A binder for this YbaB/EbfC family DNA-binding protein from Catellatospora must fit a chemically mixed surface, where arginines stand beside leucines and aromatic rings and a short strand exposes its backbone. Charge, nonpolar contact and hydrogen bonding all have to be accommodated by one small fold, here a 63-residue minibinder. All structures and outcomes described are computed, not measured in an assay.

Target sequence: MGLGDQLDEMRVSARSPNGEIWAELTGRRALRLEFMPGYYDRTSENALEGQLAALCRLLWVARTREAEALVSASGGETLTPARVQDPAGQAYFQGLAAIEARGGSADGSVSVVATHGMREWQVRISDGTLRRCNEAEFAARAAEAADSVVRDQLDRVRRLRVEVYRPELLNSPG

Starting binder: SILEQQLIFYAEKGNGTPEMKELAEKLKKSKDPKEKDKLAKQLFILADKKEDFDDFFFVIPKK

Folding the sequences together gives this model.
């Protein structure tokens, strides 16, 4: 099993600060949520927004750490920004920090913004969503939003890499 | 360069296709700066299409 397969199959998990939600991230963007019994019926959109934002941060930090461990075990070394001091590398890291990734569920009930290299998160849940969605339906909407925001981040990072390292590709097919 | 090293590492250890592995081998052997730039550009284009390349950006072989 190669390193790419290990990264695709990697699983990290976290529990929300209030202890009521468990989440698992498989690979880069496959989110699964489980609620403590009865919590979904007791909570509100506003309370979930805060708990899910914290979960996203915890999951992404855990994923980053585990990915770096796998890279190291395979003979790689991940360079920190401090070790990449050429102008192009500096422009890349500045651009990365400035990315505002956005995503949401197909029906618009859950929307997500991630900033600061996916370390800061904001989650919005439309009023009435918890009345319209049962627990399983809401978990599916959250998973859609997570997939969507990570795809947006990947897309923006690809554009940034081209702009910084191969700007000639912006005006012609490669 | 750092970009060159990471592209080679990705092709060899990541999800590099046979075409990418061939380009990486040519890049490693080349001593001509113009040829190296052309090969690195080709490899970059292929790697940048891969979803997992983000996990390998600025990953180079350990010494």
């Amino acid at each position: 099993m190669g390193l790419g397969d290990q990264l695709d199959e990697m699983r990290v998990s976290a529990r929300s600060p209030n202890g009521e939600i468990w989440a698992e991230l498989t690979g880069r963007r496959a989110l699964r949520l489980e609620f403590m019994p009865g919590y979904y019926d007791r909570t509100s959109e506003n309370a979930l927004e805060g708990q899910l934002a914290a979960l996203c941060r915890l999951l992404w930090v855990a994923r980053t750490r585990e990915a770096e461990a796998l890279v190291s075990a395979s003979g790689g070394e991940t360079l920190t920004p401090a070790r990449v001091q050429d102008p192009a590398g500096q422009a890349y890291f500045q651009g990365l920090a400035a990315i505002e990734a956005r995503g949401g569920s197909a029906d618009g009930s859950v929307s997500v913004v991630a900033t600061h290299g996916m370390r800061e998160w904001q989650v919005r849940i439309s009023d009435g969503t918890l009345r319209r969605c049962n627990e399983a339906e809401f978990a599916a909407r959250a998973a859609e939003a997570a997939d969507s925001v990570v795809r947006d981040q990947l897309d923006r990072v690809r554009r940034l890499r081209v702009e910084v390292y191969r700007p000639e590709l912006l005006n012609s097919p490669g | 360069s750092i970009l060159e090293q990471q592209l080679i590492f990705y092709a060899e250890k990541g999800n590099g296709t046979p075409e990418m592995k061939e380009l990486a081998e040519k890049l490693k052997k080349s001593k001509d700066p113009k040829e190296k730039d052309k090969l690195a550009k080709q490899l970059f284009i292929l790697a940048d299409k891969k979803e997992d390349f983000d996990d390998f950006f600025f990953v180079i072989p350990k010494k």

Each trial alters the incumbent, the best design so far, and only an improvement is carried forward. Changes are always to the binder, and the residues it contacts belong to the target.

Trial 1 makes Lys49→Trp/Asp55→Lys. Lys49 only grazes target Arg158, while Asp55 lies against Leu7 and forms salt bridges with Arg28 and Arg63. Applied to the incumbent, the pair is predicted to disfavor binding strongly. Trp49 finds no lasting contact, and Lys55 pairs with target Asp8 but sits close to Arg28. Replacing attraction with repulsion is a plausible cause, though the tryptophan may contribute.

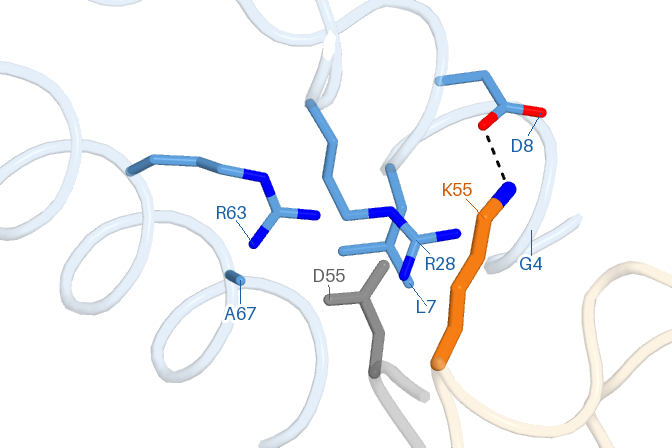
Asp55→Lys with target Leu7, Asp8, Arg28 and Arg63; in the close-ups, the old side chain is gray, the new one orange and the target's residues blue. These views use one predicted model apiece and draw its polar contacts as dashes; the discussion ignores those that don't recur across predictions.

Trial 2 makes Glu51→Trp/Ile60→Glu. Glu51 pairs with target Arg29 and touches Leu154; Ile60 shares a backbone hydrogen bond with Glu77 and rests on Leu79. The combination is computed to be unfavorable for binding. Trp51 gives up the salt bridge and bonds to Arg28 through its backbone, while Glu60 keeps its contacts but brings negative charge near target Glu77. Either electrostatic cost could be responsible.

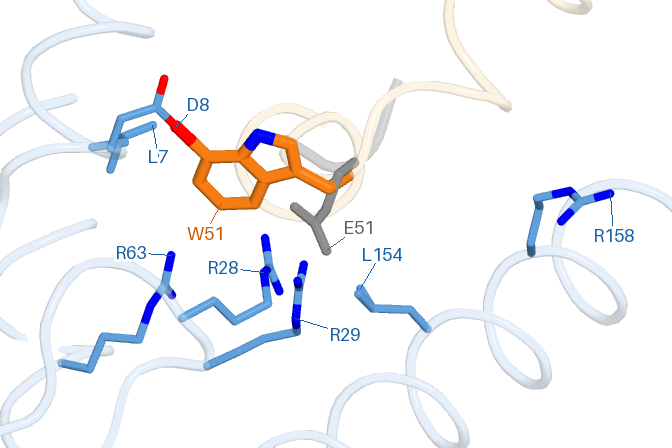
Glu51→Trp with target Arg28, Arg29 and Leu154.

Trial 3 makes Phe57→His/Lys62→Arg. Phe57 contacts target Tyr92, Arg161 and Tyr165, and Lys62 hydrogen-bonds to Ser72 and the Gly75 backbone. Predicted binding by this variant resembles that of the incumbent. His57 lies against Tyr92 and Leu96, and Arg62 keeps the hydrogen bonds while reaching the Gly76 backbone. Each may be an adequate substitute, or their effects may cancel.

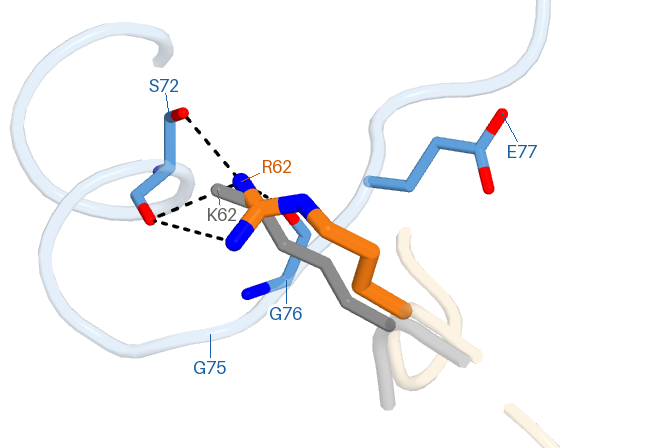
Lys62→Arg with target Ser72, Gly75, Gly76 and Glu77.

Trial 4 makes Asp54→Ser in the binder's fourth helix, where the aspartate touches target Leu154 and forms a salt bridge with Arg161. The change is expected to strengthen the complex, and the variant becomes the incumbent. Ser54 holds Arg161 by a hydrogen bond. Binder Asp48 also pairs with that arginine, so a neutral hydroxyl may relieve crowding of negative charge and cost less to strip of water.

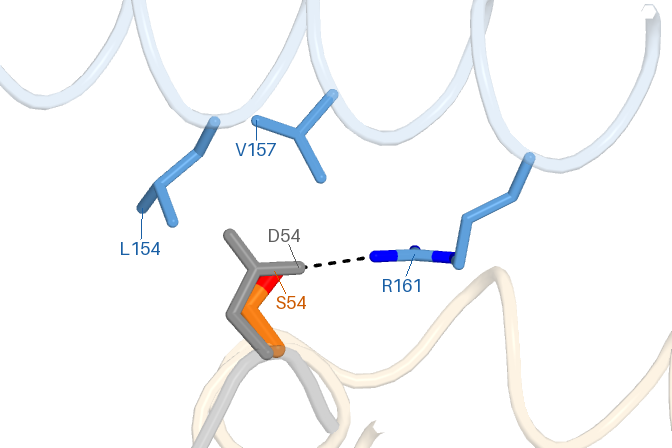
Asp54→Ser with target Leu154, Val157 and Arg161.

Trial 5 makes Lys41→Leu in the third helix, where the lysine lies along target Arg166. Carrying this change, the modelled complex appears as stable as the incumbent. Leu41 touches both Arg166 and Leu169, which suggests that an aliphatic chain can serve here with or without a charge.

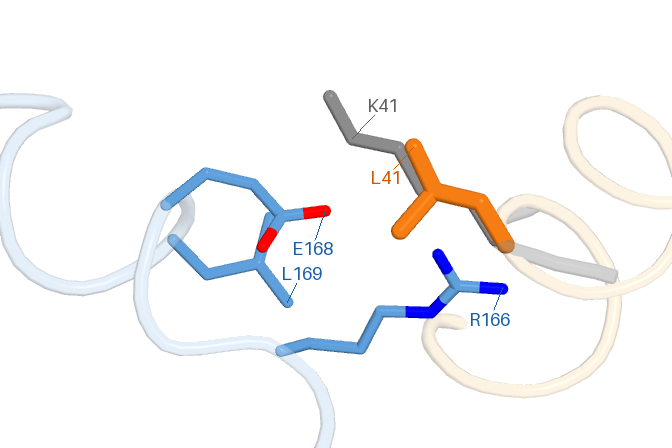
Lys41→Leu with target Arg166, Glu168 and Leu169.

Trial 6 makes Asp55→Glu/Phe58→Tyr. Asp55 bridges target Arg28 and Arg63. Phe58 bonds to Leu79 backbone to backbone and sets its ring among Val84, Tyr92, Phe93 and Tyr165. Applied to the incumbent, these changes disfavor predicted binding. Yet Glu55 keeps the salt bridges, and Tyr58 adds a hydrogen bond to Tyr165. The contacts do not explain the decline, and neither change can be singled out.

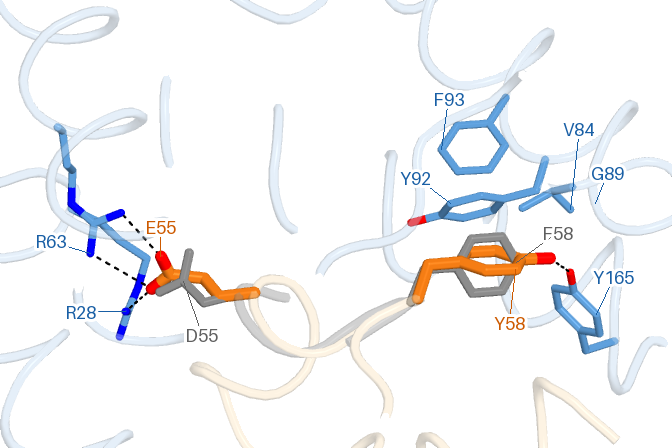
Asp55→Glu/Phe58→Tyr with target Arg28, Arg63, Tyr92, Phe93 and Tyr165.

Trial 7 makes Lys62→Arg alone, in the loop that meets target Ser72, Gly75 and Gly76. The change is predicted to be neutral for binding. Arg62 again preserves the hydrogen bonds and adds one to the Gly76 backbone. With no salt bridge formed, one long hydrogen-bond donor seems as serviceable as another.

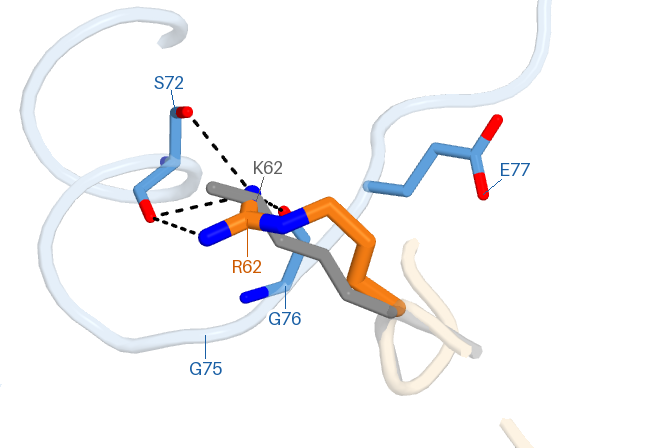
Lys62→Arg with target Ser72, Gly75 and Gly76.

Trial 8 makes Phe56→Asn, replacing a ring that covers target Leu3, Gly4 and Leu7. Computed binding by the variant trails that of the incumbent. Asn56 hardly reaches either leucine, and its polar amide is probably a poor partner for this nonpolar patch.

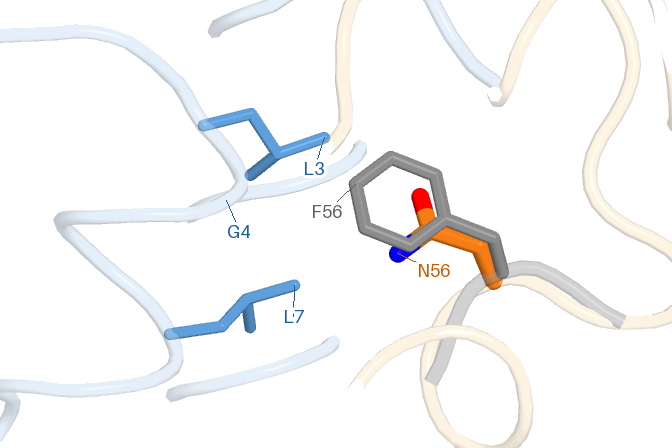
Phe56→Asn with target Leu3, Gly4 and Leu7.

Trial 9 makes Ile2→Thr/Lys62→Gln. Ile2 rests on target Leu79, and Lys62 bonds to Ser72 and Gly75. Together the changes are expected to strengthen the complex, and both pass into the incumbent. Thr2 largely withdraws from Leu79, which binder Phe58 now touches, and Gln62 adds a hydrogen bond to the Gly76 backbone. Arginine made such a bond without benefit, so the contacts leave the source of the gain uncertain.

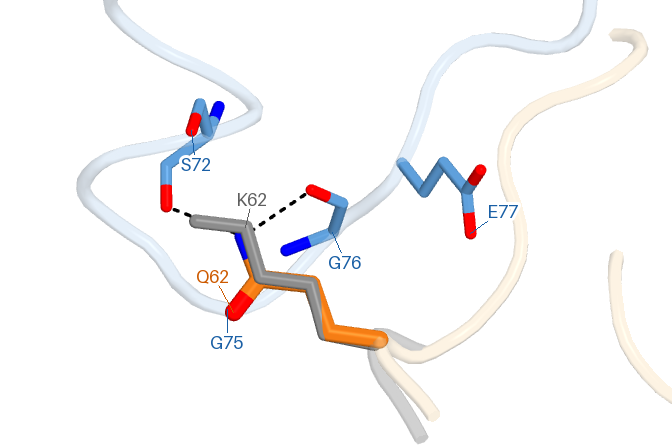
Lys62→Gln with target Ser72, Gly75 and Gly76.

Trial 10 makes Gln62→Ser, shortening the side chain that bonds to target Ser72 and Gly76. Carrying serine, the predicted complex appears about as stable as the incumbent. Ser62 loses Ser72 but hydrogen-bonds to the backbone of both Gly75 and Gly76. Exposed backbone evidently accepts polar partners of quite different lengths.

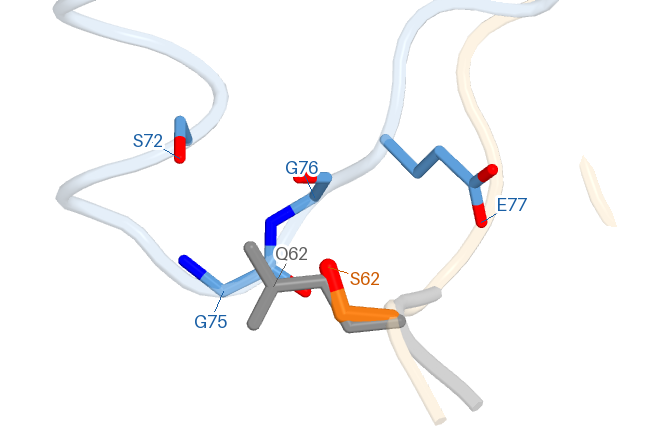
Gln62→Ser with target Ser72, Gly75 and Gly76.

Trial 11 makes Lys41→His, beside target Arg166. Applied to the incumbent, the change is computed to disfavor binding. His41 hydrogen-bonds to Arg166 and Glu168 and touches Leu169, but binder Asp37 loses its backbone bond to Arg166. The rigid, polar ring may disturb an arrangement that lysine and leucine allow.

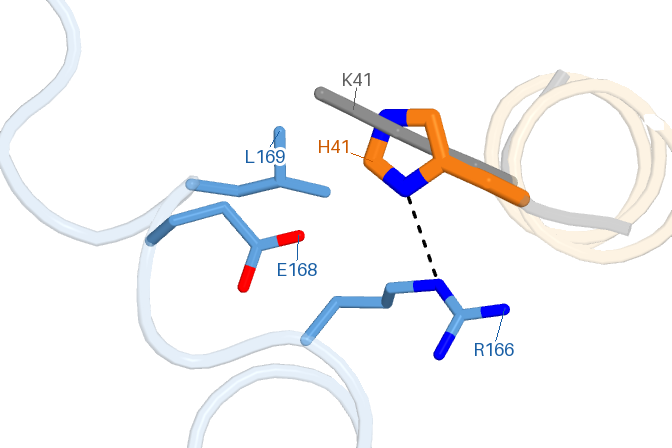
Lys41→His with target Arg166, Glu168 and Leu169.

Trial 12 makes Asp52→Ala, at a residue only loosely in contact with target Gly4, Asp8 and Arg28. The change is unfavorable for predicted binding. Ala52 remains peripheral, but binder Lys13 and Asn15 lose their hydrogen bonds to target Gly4 and Asp8, respectively. The aspartate may act indirectly, by helping to position that part of the binder.

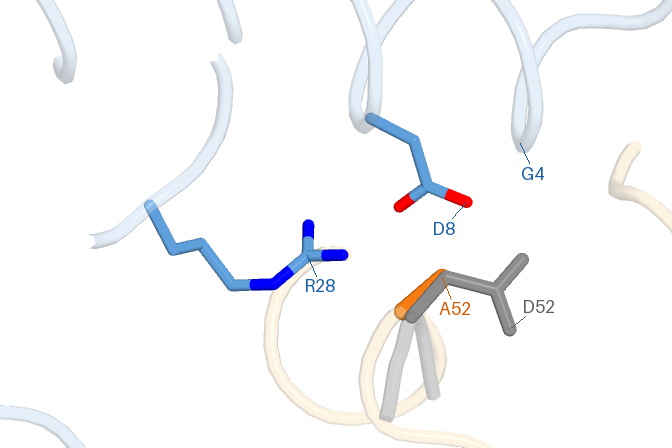
Asp52→Ala with target Gly4, Asp8 and Arg28.

Trial 13 makes Glu51→Trp alone. The glutamate pairs with target Arg29 and lies against Arg28 and Leu154. Modelled binding by the variant falls far behind that of the incumbent. Trp51 merely brushes Arg28, and hydrogen bonds from binder Lys13, Asn15 and Asp37 also disappear. The likely inference is that this basic patch needs the carboxylate, and that a bulky ring unsettles the wider interface.

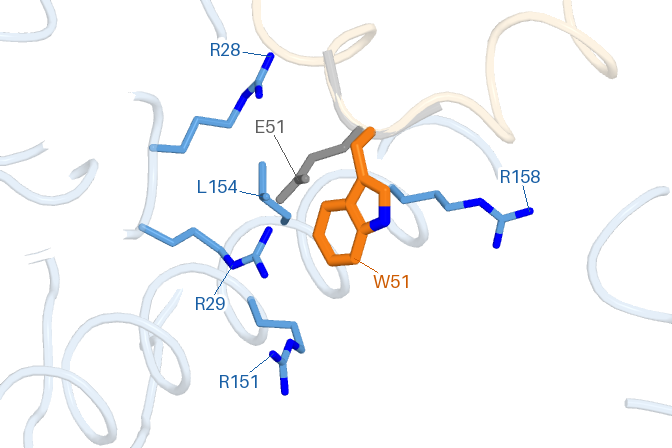
Glu51→Trp with target Arg28, Arg29 and Leu154.

Trial 14 makes Asp48→Asn in the third helix. The aspartate forms a salt bridge with target Arg161, and it touches Arg158 and bonds to it through the binder's backbone. The change is expected to strengthen the complex and is carried forward. Asn48 hydrogen-bonds to Arg161, lies against it, and adds a bond to the Arg158 backbone. An amide can donate to a backbone carbonyl where a carboxylate cannot, which may outweigh the lost charge.

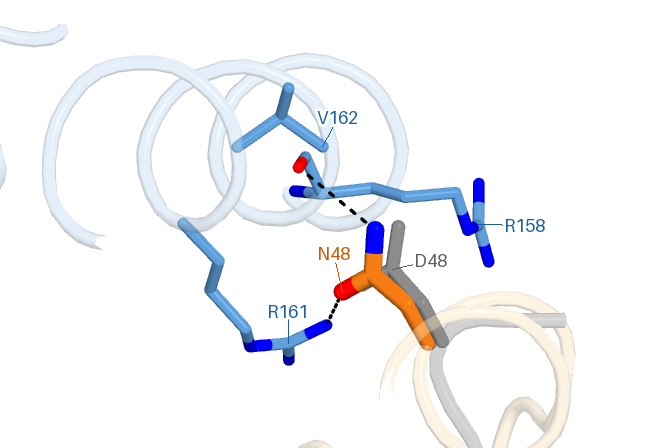
Asp48→Asn with target Arg158, Arg161 and Val162.

Trial 15 makes Gly14→Met/Phe56→Trp. Gly14, in a loop, sits lightly against target Gly4, and Phe56 covers Leu3, Gly4 and Leu7. Carrying both changes, the computed complex appears much less stable than the incumbent. Met14 reaches Leu3, and Trp56 contacts Leu3, Leu7 and Val71, but binder Phe9 and Lys13 lose Leu3, and Lys13 loses its backbone bond to Gly4. Added bulk or the loss of glycine's flexibility could be the cause.

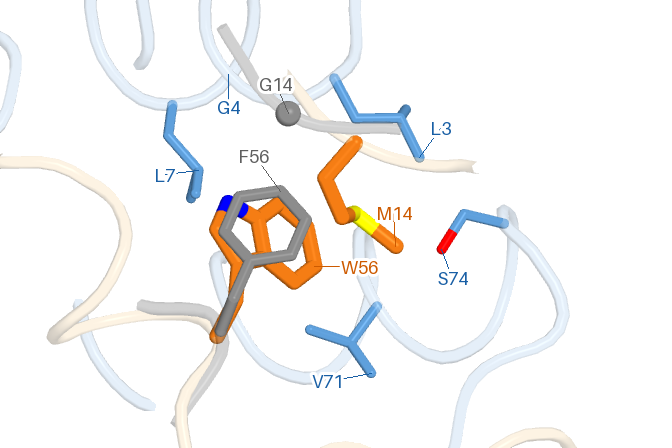
Gly14→Met/Phe56→Trp with target Leu3, Gly4, Leu7 and Val71.

Trial 16 makes Phe58→Asn, removing the ring that lies among target Leu79, Val84, Tyr92 and Phe93. Applied to the incumbent, the change is predicted to be binding-neutral. Asn58 retains only contact with Phe93 and the backbone bond to Leu79. The main chain may therefore matter more here than the ring's extensive packing.

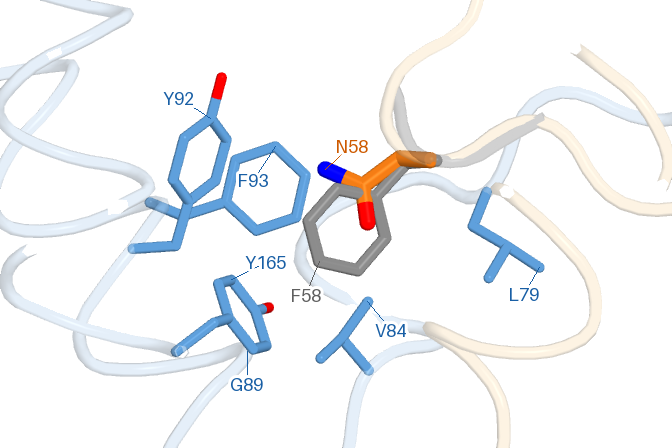
Phe58→Asn with target Leu79, Val84, Tyr92 and Phe93.

Trial 17 makes Phe56→Val/Phe58→Leu, replacing the rings that face target Leu3 and Leu7 and target Tyr92 and Phe93, respectively. The pair is computed to be neutral for binding. Leu58 keeps the aromatic contacts and the Leu79 bond, while Val56 scarcely reaches the leucines. Asparagine at 56 also lost that packing and fared worse, so nonpolar character may count for more than size, although Leu58 could be compensating.

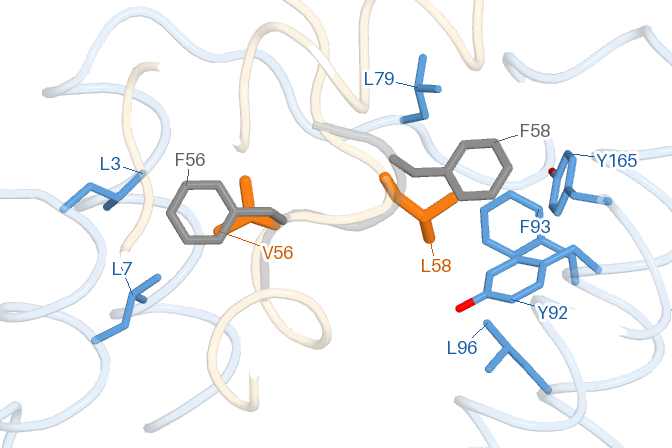
Phe56→Val/Phe58→Leu with target Leu3, Leu7, Tyr92 and Phe93.

Trial 18 makes Phe53→Trp/Phe58→Val. Phe53 leans on target Arg161, and Phe58 occupies the hollow by Tyr92 and Phe93. Predicted binding by the variant trails that of the incumbent. Trp53 still touches Arg161, but binder Asn48 no longer packs against it; Val58 keeps Phe93 and the Leu79 bond. Since Asn58 was tolerated with those same contacts, crowding by the tryptophan is plausible, but valine's branching could also be at fault.

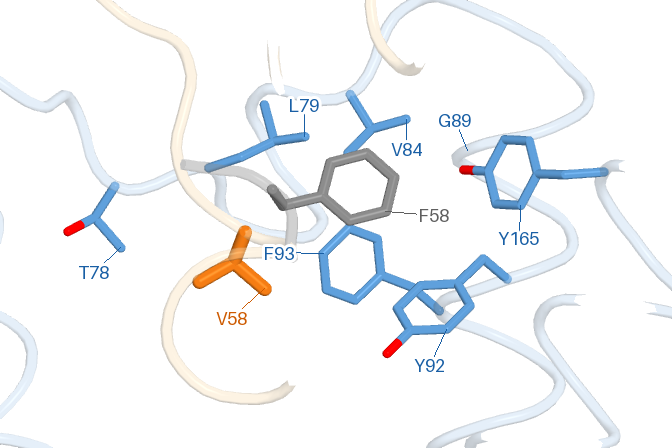
Phe58→Val with target Leu79, Val84, Tyr92 and Phe93.

The best design overall is that of trial 14, which carries Ile2→Thr/Asp48→Asn/Asp54→Ser/Lys62→Gln. Its interface is modelled with confidence, and it is predicted to bind far better than the starting design.

Final binder: STLEQQLIFYAEKGNGTPEMKELAEKLKKSKDPKEKDKLAKQLFILANKKEDFSDFFFVIPQK

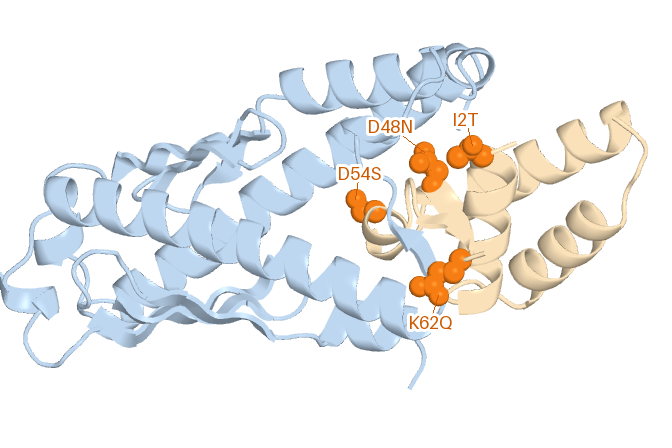
The whole final complex, with the target pale blue, the binder pale orange and the side chains that differ from the start shown as orange spheres.

The predictions favor treating the target's arginines differently according to their setting. Around target Arg28, Arg29 and Arg63, they favor keeping the binder's Glu51, Asp52 and Asp55, although position 55 was never varied alone. Around target Arg158 and Arg161, they favor neutral hydrogen-bonding groups, asparagine at 48 and serine at 54.

The binder's nonpolar contacts come from position 56, best kept hydrophobic against target Leu3 and Leu7, and from Phe53, Phe57 and the untested Phe44, Ile45 and Val59. Backbone bonds from binder positions 58, 60 and 62 to target Leu79, Glu77 and Gly75 persist through the substitutions tried there. Position 58 can do without its ring, 62 accepts varied polar side chains, and 41 accepts lysine or leucine.

The predictions argue against tryptophan at 51, alanine at 52, asparagine at 56 and histidine at 41. Less certainly, because these changes came in pairs, they discourage like charges beside target Arg28 or Glu77 and extra bulk at binder positions 14, 53 and 56.